Side-chain substitutions in a nanobody against a GntR family regulator

The surface this nanobody covers is a mostly helical patch on a DNA-binding GntR family transcriptional regulator from Actinomycetes. Two helical stretches and the loop between them present alanines, leucines and a cysteine, interspersed with many acidic side chains and a few basic ones.

Target sequence: MPTSQTSPKASRKVPRKSTQKATGVARCLAEIRRMIATGELLPGQKVHQAELAAQLDMSRIPVREALSTLQAEGVLVHKPNTGFTVGRFSSEDLSEIYLMRRLLETEIIRSIDLATVDADELDRLDGCLDALSPADEPDAYQSANLDFHFRLFEYSALTLVRQEVSRLWYMSSFYRSLYLDQETATLQVHDAHQRIIQAVRDQDVDALIAASDAHRAATEELVIRRLGRSRPR

Starting nanobody sequence: QWQLVESGGGLVQAGGSLRLSCTASGFTFIILLMGWYRQTAGNEREWVAFIGFYGLTYYADSVKGRFTISRDNAKNTVYLQMNSLKPEDTAVYYCAARTKRGGENYTYWGQGTPVTVSS

Predicted starting complex, target first:
Amino acid sequence: MPTSQTSPKASRKVPRKSTQKATGVARCLAEIRRMIATGELLPGQKVHQAELAAQLDMSRIPVREALSTLQAEGVLVHKPNTGFTVGRFSSEDLSEIYLMRRLLETEIIRSIDLATVDADELDRLDGCLDALSPADEPDAYQSANLDFHFRLFEYSALTLVRQEVSRLWYMSSFYRSLYLDQETATLQVHDAHQRIIQAVRDQDVDALIAASDAHRAATEELVIRRLGRSRPR
Amino acid sequence: QWQLVESGGGLVQAGGSLRLSCTASGFTFIILLMGWYRQTAGNEREWVAFIGFYGLTYYADSVKGRFTISRDNAKNTVYLQMNSLKPEDTAVYYCAARTKRGGENYTYWGQGTPVTVSS
Repeated sequence: MPTSQTSPKASRKVPRKSTQKATGVARCLAEIRRMIATGELLPGQKVHQAELAAQLDMSRIPVREALSTLQAEGVLVHKPNTGFTVGRFSSEDLSEIYLMRRLLETEIIRSIDLATVDADELDRLDGCLDALSPADEPDAYQSANLDFHFRLFEYSALTLVRQEVSRLWYMSSFYRSLYLDQETATLQVHDAHQRIIQAVRDQDVDALIAASDAHRAATEELVIRRLGRSRPR
Repeated sequence: QWQLVESGGGLVQAGGSLRLSCTASGFTFIILLMGWYRQTAGNEREWVAFIGFYGLTYYADSVKGRFTISRDNAKNTVYLQMNSLKPEDTAVYYCAARTKRGGENYTYWGQGTPVTVSS
């Protein structure tokens, strides 16, 4: 029987993440999102910090930090004397999220010098995404999709706008994970990404906006339709 | 002709660490993703981690924050550093290489390396 290895301090080389404490926060964020996506935590349900810390075998500090992060992202709602609860969103709120995404993402795109964009890198990112199975590697698929879009957005110098788009993207992705199965949520994604890449290669800003709008609107319509039937608010 | 050779498995106590390696050779096409699946008795293979062509990393929720995947292109080798191991991490770990050609996904598998985490 081999002797146990001590848990050496690991450093991440690609991409770099913060300290060891932030690694615990990352674990907690991932688990809470999974619990919400699977229905183990329901909209409106109170999140019990002490129970969550015990379940994850973690101290309360990284758990509290993760809850605050999710509150800042709109996934949780913090109320005085009640604590954290899973958010409840109406179709009207979701429509506003997508309105803000459309407006801000359009400004990001207009700010990009498309001649500087590495379209081959975007194509390889889409190739990695398309090589993933949404059923078998759902978290990787979602992360790779974000990587594709945010790599393009990183060419914009509008730092505060990019930060807000990131927040709105996580909010809309949360609705998508609750109301669409992975097959529906990923329908036509590769085709949409290829149109975006082609618009970048053509340096055609109007085509890029149109391709981005069509891609976003298709998802929004599916989620709004499903949310209206469920009426979780 | 192509090979995926895993190493680094074994027996370890809960809370311990292991580092798995997978070396790819004989591939004549671009590998878009390399990474790891694992399988416990009576269950389907479960995805663990992938590293993409540009080095971006992806993890299953069950291992985020505990496992780190990395790549050494000079050695054509992918590593899985597994920290804070739990008994539920016990499985046979399979290296996987994935490509996309002509619109079709192709997954290439290693032979597997067993990992046992005792409490």

Residues are numbered sequentially along each chain, not by an antibody convention. The binder meets the patch with its three variable loops, CDR1 to CDR3, and with part of its framework. All structures and effects on binding here are a prediction model's presumably reasonable guesses, and none has been measured. Each mutant is made from the best design so far, called the template, and is compared with it.

1. The binder with tyrosine 58 changed to isoleucine is predicted to fall far short of the template. In the starting design, Tyr58 of CDR2 lies against the target's Ala140, Ser143 and Ala144 and hydrogen bonds to its Asp147. Isoleucine is shorter, branched and without a hydroxyl, so it probably cannot reproduce that fit. The mutant cannot be placed reliably on the target, and Tyr58 stays.

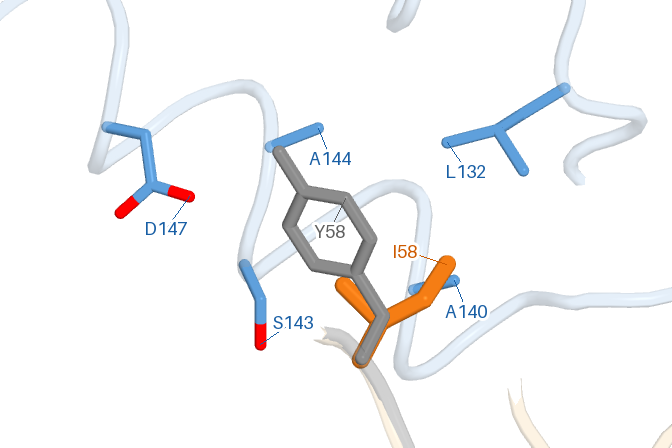
Tyrosine 58 to isoleucine, overlaid on the template's pose near target Ala140, Ser143, Ala144 and Asp147, with the old side chain gray, the new one orange and target residues blue. These views use one predicted model apiece and draw its polar contacts as dashes; some don't hold up in repeat predictions, and the text doesn't count them.

2. With leucine 56 changed to tyrosine, predicted binding rises sharply. Leu56 in CDR2 touches only the target's Asp147, whereas tyrosine also reaches its Leu125. The binder shifts, and its Asn105 gains a hydrogen bond to the backbone of target Ala131. The larger ring plausibly helps by spanning the two helical stretches. This mutant becomes the template.

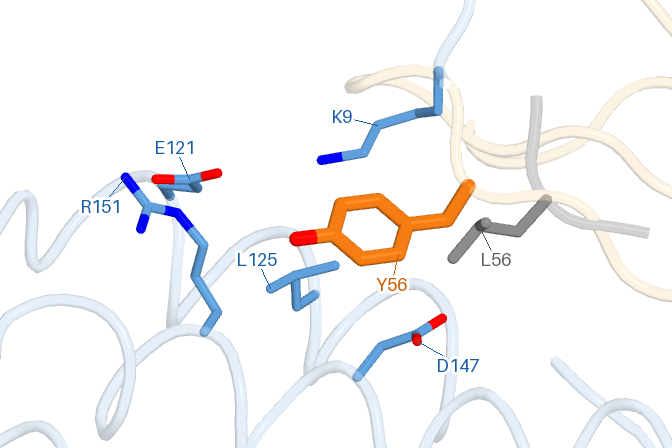
Leucine 56 to tyrosine, with target Glu121, Leu125, Asp147 and Arg151.

3. The tyrosine 58 to arginine mutant, modelled with the target, appears to be a much weaker binder. Arginine might seem a natural partner for target Asp147, but no dependable arrangement of the complex emerges. A flexible, charged chain is probably a poor replacement for a flat ring lying over small helical residues. The template is unchanged.

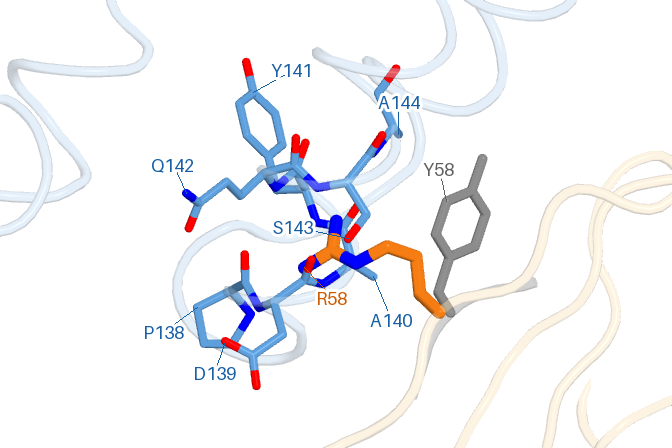
Tyrosine 58 to arginine, overlaid on the template's pose beside target Asp139, Ala140, Ser143 and Ala144.

4. Once asparagine 105 is changed to methionine, the computed interaction is weakened. Asn105 in CDR3 both touches target Ala131 and hydrogen bonds to its backbone. In a shifted pose, methionine keeps the touch but not the bond, which suggests that the polar amide contributes. Asn105 is retained.

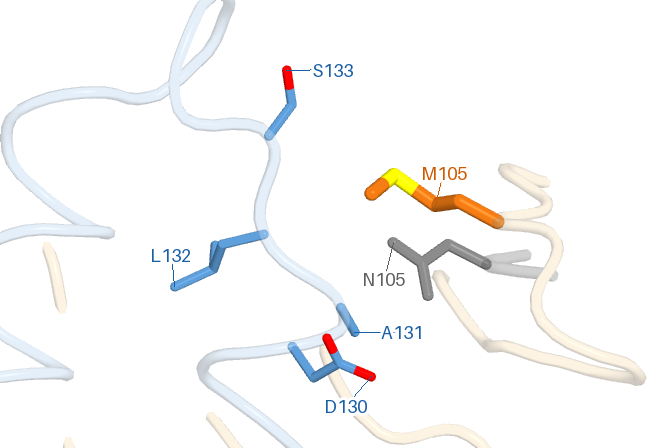
Asparagine 105 to methionine, with target Asp130, Ala131, Leu132 and Ser133.

5. The binder with tyrosine 56 changed to serine is expected to underperform the template. The pose adjusts and serine hydrogen bonds to target Asp147, but the ring's packing against that residue and target Leu125 is gone. The new bond apparently does not repay the lost surface, so Tyr56 stays.

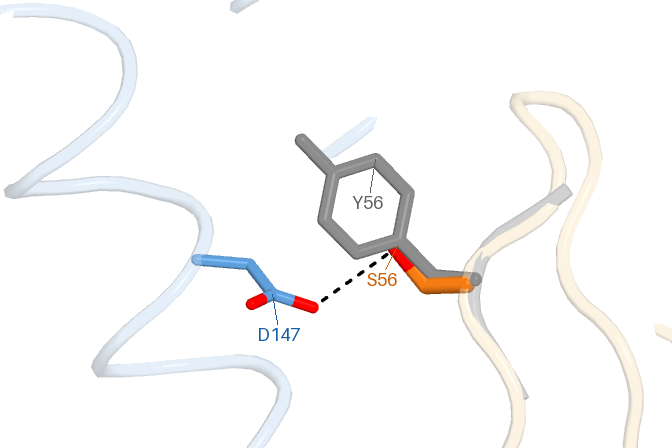
Tyrosine 56 to serine beside target Asp147, with the template overlaid on the mutant's pose.

6. Given a substitution of tyrosine 56 to glutamate, modelled binding drops. Glutamate still reaches the target's Leu125 and Asp147 and forms a salt bridge with its Arg151, but it also sets a negative charge beside Asp147. As the binder shifts, its Lys64 pairs with target Asp139 and its Asn105 loses the bond to target Ala131. Repulsion and the lost bond may outweigh the new salt bridges. The substitution is not kept.

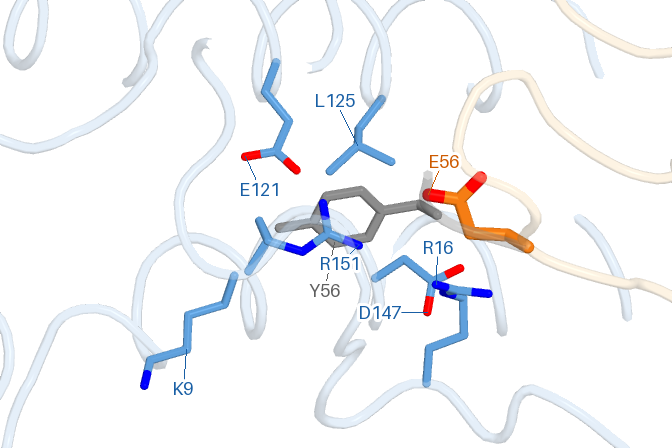
Tyrosine 56 to glutamate, with target Glu121, Leu125, Asp147 and Arg151.

7. The arginine 98 to asparagine mutant is, in the model, a far weaker binder. Arg98 in CDR3 rests against target Ala131, hydrogen bonds to its backbone and forms a salt bridge with target Glu137. Asparagine has neither the length nor the charge, which may be why the mutant finds no well-defined position. The template stands.

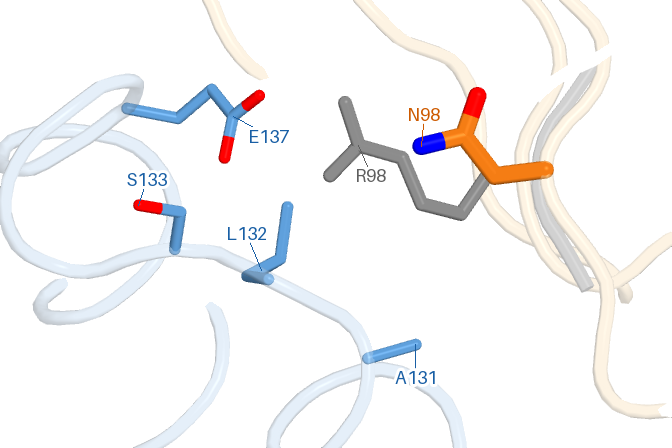
Arginine 98 to asparagine, overlaid on the template's pose near target Ala131, Leu132 and Glu137.

8. When tyrosine 54 is changed to tryptophan, the predicted interaction is about as strong as in the template. Tyr54 in CDR2 contacts the target's Glu121 and Arg124. Tryptophan keeps Arg124 and trades Glu121 for target Cys128, with the binder in a different pose. The exchange seems roughly even, and Tyr54 is retained.

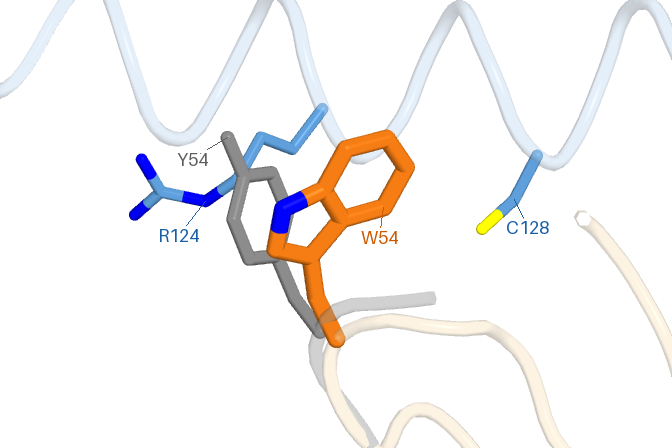
Tyrosine 54 to tryptophan beside target Arg124 and Cys128, with the template overlaid on the mutant's pose.

9. The binder with tyrosine 58 changed to phenylalanine is predicted to do far worse than the template. Only the hydroxyl is removed, yet the placement of the binder becomes uncertain. Taken with the isoleucine and arginine mutants, this suggests that the position needs a hydroxyl held by a ring within reach of target Asp147. Tyr58 stays.

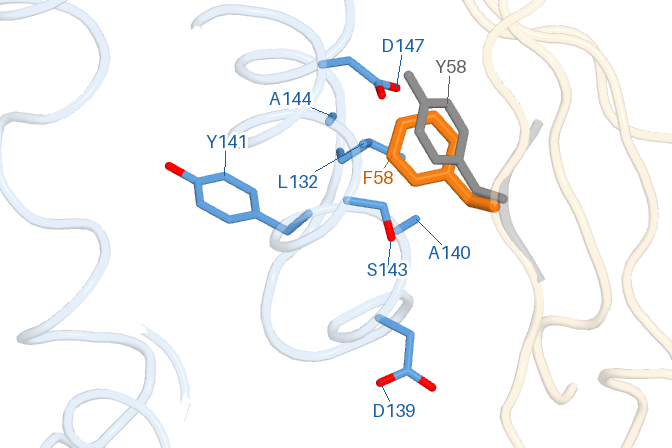
Tyrosine 58 to phenylalanine, overlaid on the template's pose near target Ala140, Ser143, Ala144 and Asp147.

10. With arginine 98 changed to lysine, computed binding rises. Lysine preserves the contact and backbone hydrogen bond with target Ala131 and the salt bridge with target Glu137, so its own contacts do not explain the gain. The benefit may come from the accompanying shift: binder Tyr58 now also presses against target Asp147, and binder Asn105 moves its hydrogen bond from the backbone of target Ala131 to that of Asp130. Lys98 joins Tyr56 in the template.

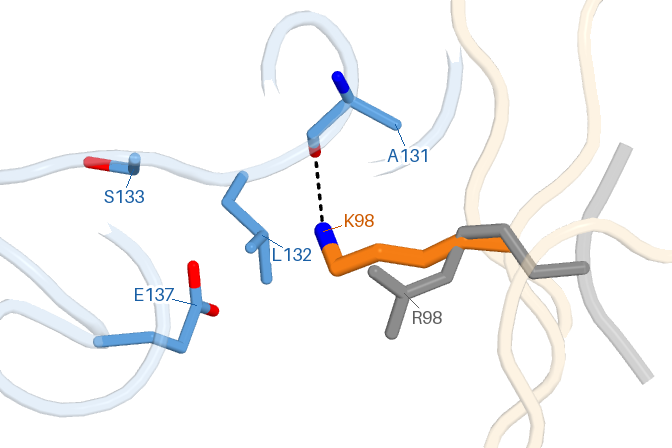
Arginine 98 to lysine, with target Ala131, Leu132, Ser133 and Glu137.

11. The tyrosine 56 to asparagine mutant, modelled in the complex, looks like a much weaker binder. In a shifted pose, asparagine touches target Leu125 but no longer target Asp147. Contact with Leu125 alone appears insufficient, consistent with tyrosine serving as a bridge between the two. The template keeps Tyr56.

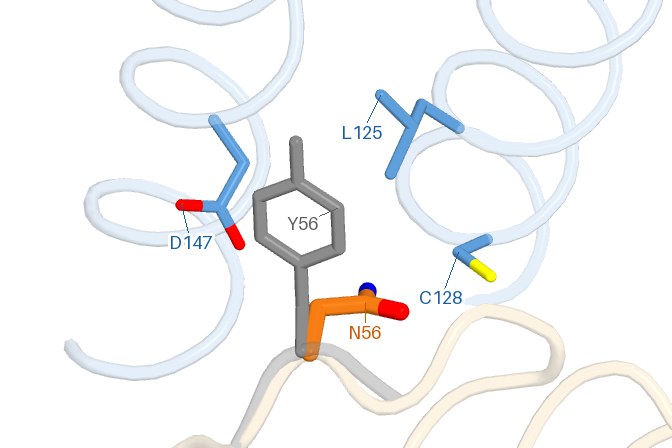
Tyrosine 56 to asparagine near target Leu125, Cys128 and Asp147, with the template overlaid on the mutant's pose.

12. Once leucine 33 is changed to arginine, the predicted interaction is severely undermined. Leu33 in CDR1 sits against the target's Cys128 and Leu132, a nonpolar spot where a long, charged side chain is likely to be costly to bury. The model gives no trustworthy pose for the mutant, and Leu33 remains.

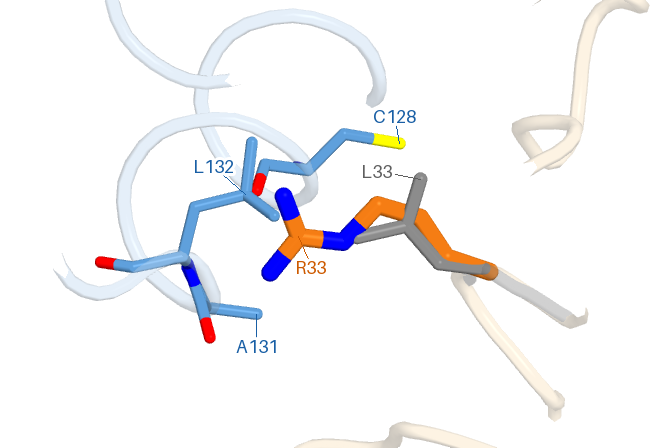
Leucine 33 to arginine, overlaid on the template's pose near target Cys128, Ala131 and Leu132.

13. The binder with isoleucine 30 changed to glutamine is expected to trail the template by a wide margin. Ile30 in CDR1 only grazes target Arg124, while glutamine makes no consistent contact and the binder adopts a different pose. So small a contact does not explain so large a loss, though an effect on loop shape is possible. Ile30 is kept.

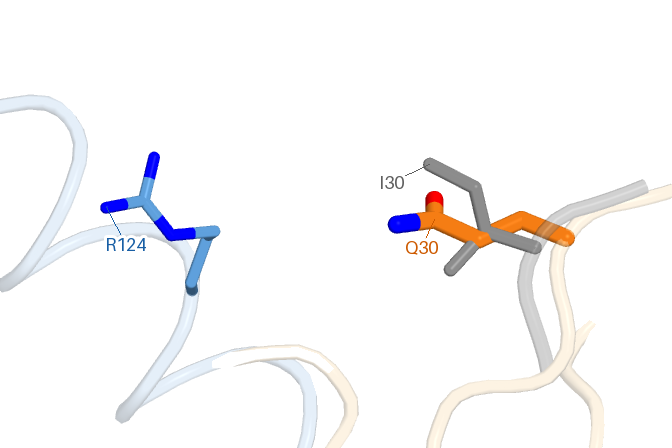
Isoleucine 30 to glutamine, with target Arg124.

14. Given a substitution of phenylalanine 50 to arginine, modelled binding drops steeply. Phe50 in CDR2 covers the target's Leu132 and Glu137. Arginine could in principle pair with the glutamate, but the model cannot settle on a complex. As at position 33, the likely cost is a charge replacing nonpolar cover over Leu132. Phe50 stays.

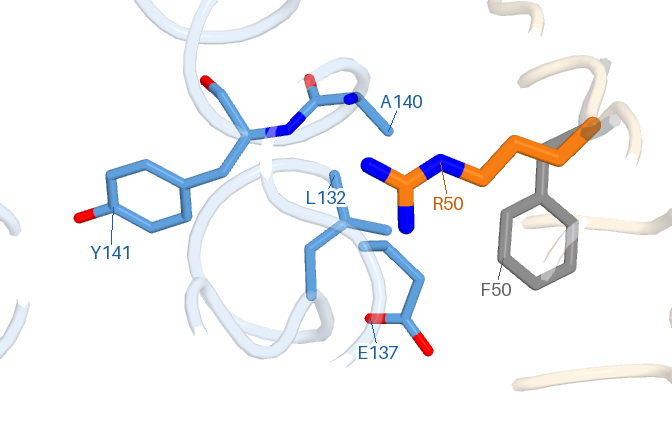
Phenylalanine 50 to arginine, overlaid on the template's pose near target Leu132, Glu137, Ala140 and Tyr141.

15. The tyrosine 56 to serine mutant, now made on the template carrying Lys98, is again predicted to be a weaker binder. Serine once more offers a hydrogen bond to target Asp147 in place of the ring's broader contact. The shift also costs binder Tyr58 its packing against Asp147. The preference for tyrosine holds in both backgrounds, and the template is unchanged.

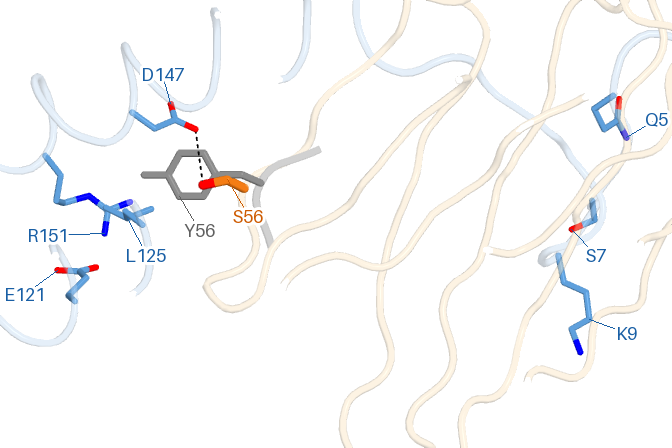
Tyrosine 56 to serine, with target Glu121, Leu125, Asp147 and Arg151.

16. When lysine 100 is changed to proline, the computed interaction is greatly weakened. Lys100 in CDR3 forms a salt bridge with target Asp130, and the mutant has no reliable bound position. Proline both removes the charge and restricts the backbone, so either effect could be responsible. Lys100 is retained.

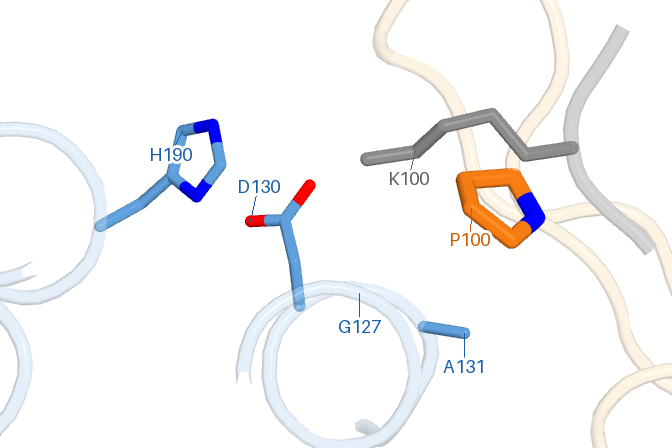
Lysine 100 to proline, overlaid on the template's pose near target Gly127, Asp130, Ala131 and His190.

17. The binder with phenylalanine 53 changed to aspartate is predicted to outbind the template. Phe53 in CDR2 leans on target Arg124, and aspartate keeps that contact while adding a salt bridge. The pose shifts, so that binder Ile30 settles against Arg124 and binder Tyr56 hydrogen bonds to target Glu121. Charge pairing is the likely source of the gain, perhaps helped by these adjustments. This mutant becomes the template.

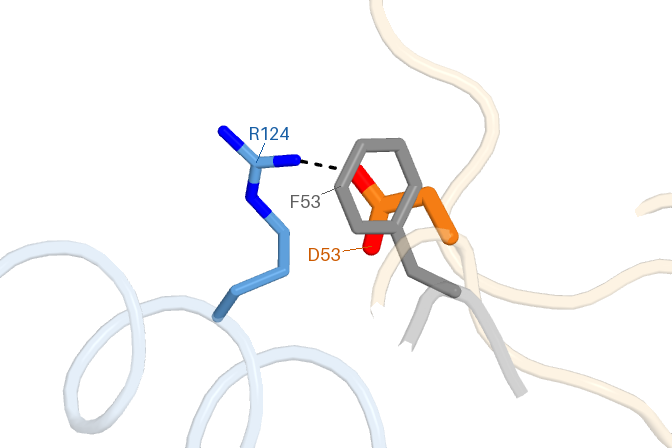
Phenylalanine 53 to aspartate, with target Arg124.

The best design of the series carries three substitutions: leucine 56 to tyrosine, arginine 98 to lysine and phenylalanine 53 to aspartate. It is predicted to bind far better than the starting design, and its interface is modelled with confidence.

Final sequence: QWQLVESGGGLVQAGGSLRLSCTASGFTFIILLMGWYRQTAGNEREWVAFIGDYGYTYYADSVKGRFTISRDNAKNTVYLQMNSLKPEDTAVYYCAAKTKRGGENYTYWGQGTPVTVSS

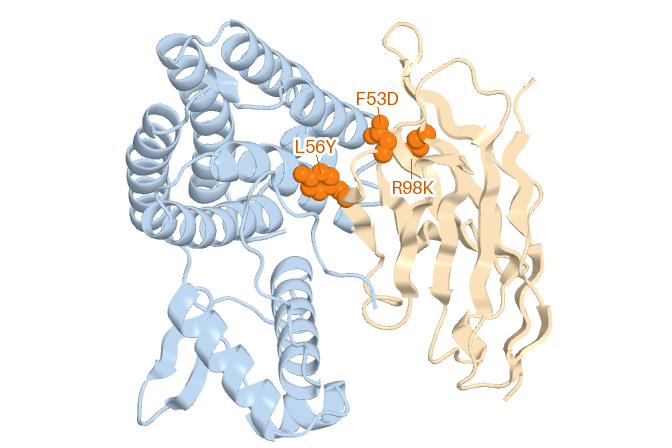
The whole final complex, with the target pale blue, the binder pale orange and the substituted side chains Asp53, Tyr56 and Lys98 as orange spheres.

Against this target, the predictions favor a pair of CDR2 tyrosines around target Asp147. Binder Tyr58 lies over small helical residues and appears to need its hydroxyl, since even phenylalanine fares badly. Binder Tyr56 spans the target's Leu125 and Asp147, and ranks above leucine, serine, asparagine and glutamate. Over target Leu132, the predictions favor the nonpolar side chains of binder Leu33 and Phe50. Binder position 54 accepts either tyrosine or tryptophan, while position 30 prefers isoleucine to glutamine for reasons the contacts leave open.

Around this core, the predictions favor matched charges and a polar link to the target's backbone. On the binder, that means aspartate at 53 for target Arg124, a long positive side chain at 98 (lysine ahead of arginine) for target Glu137, lysine at 100 for target Asp130, and asparagine at 105. They argue against arginine at 33, 50 or 58 despite the acidic surface, against a short or negative side chain at 56, and against asparagine at 98 or proline at 100.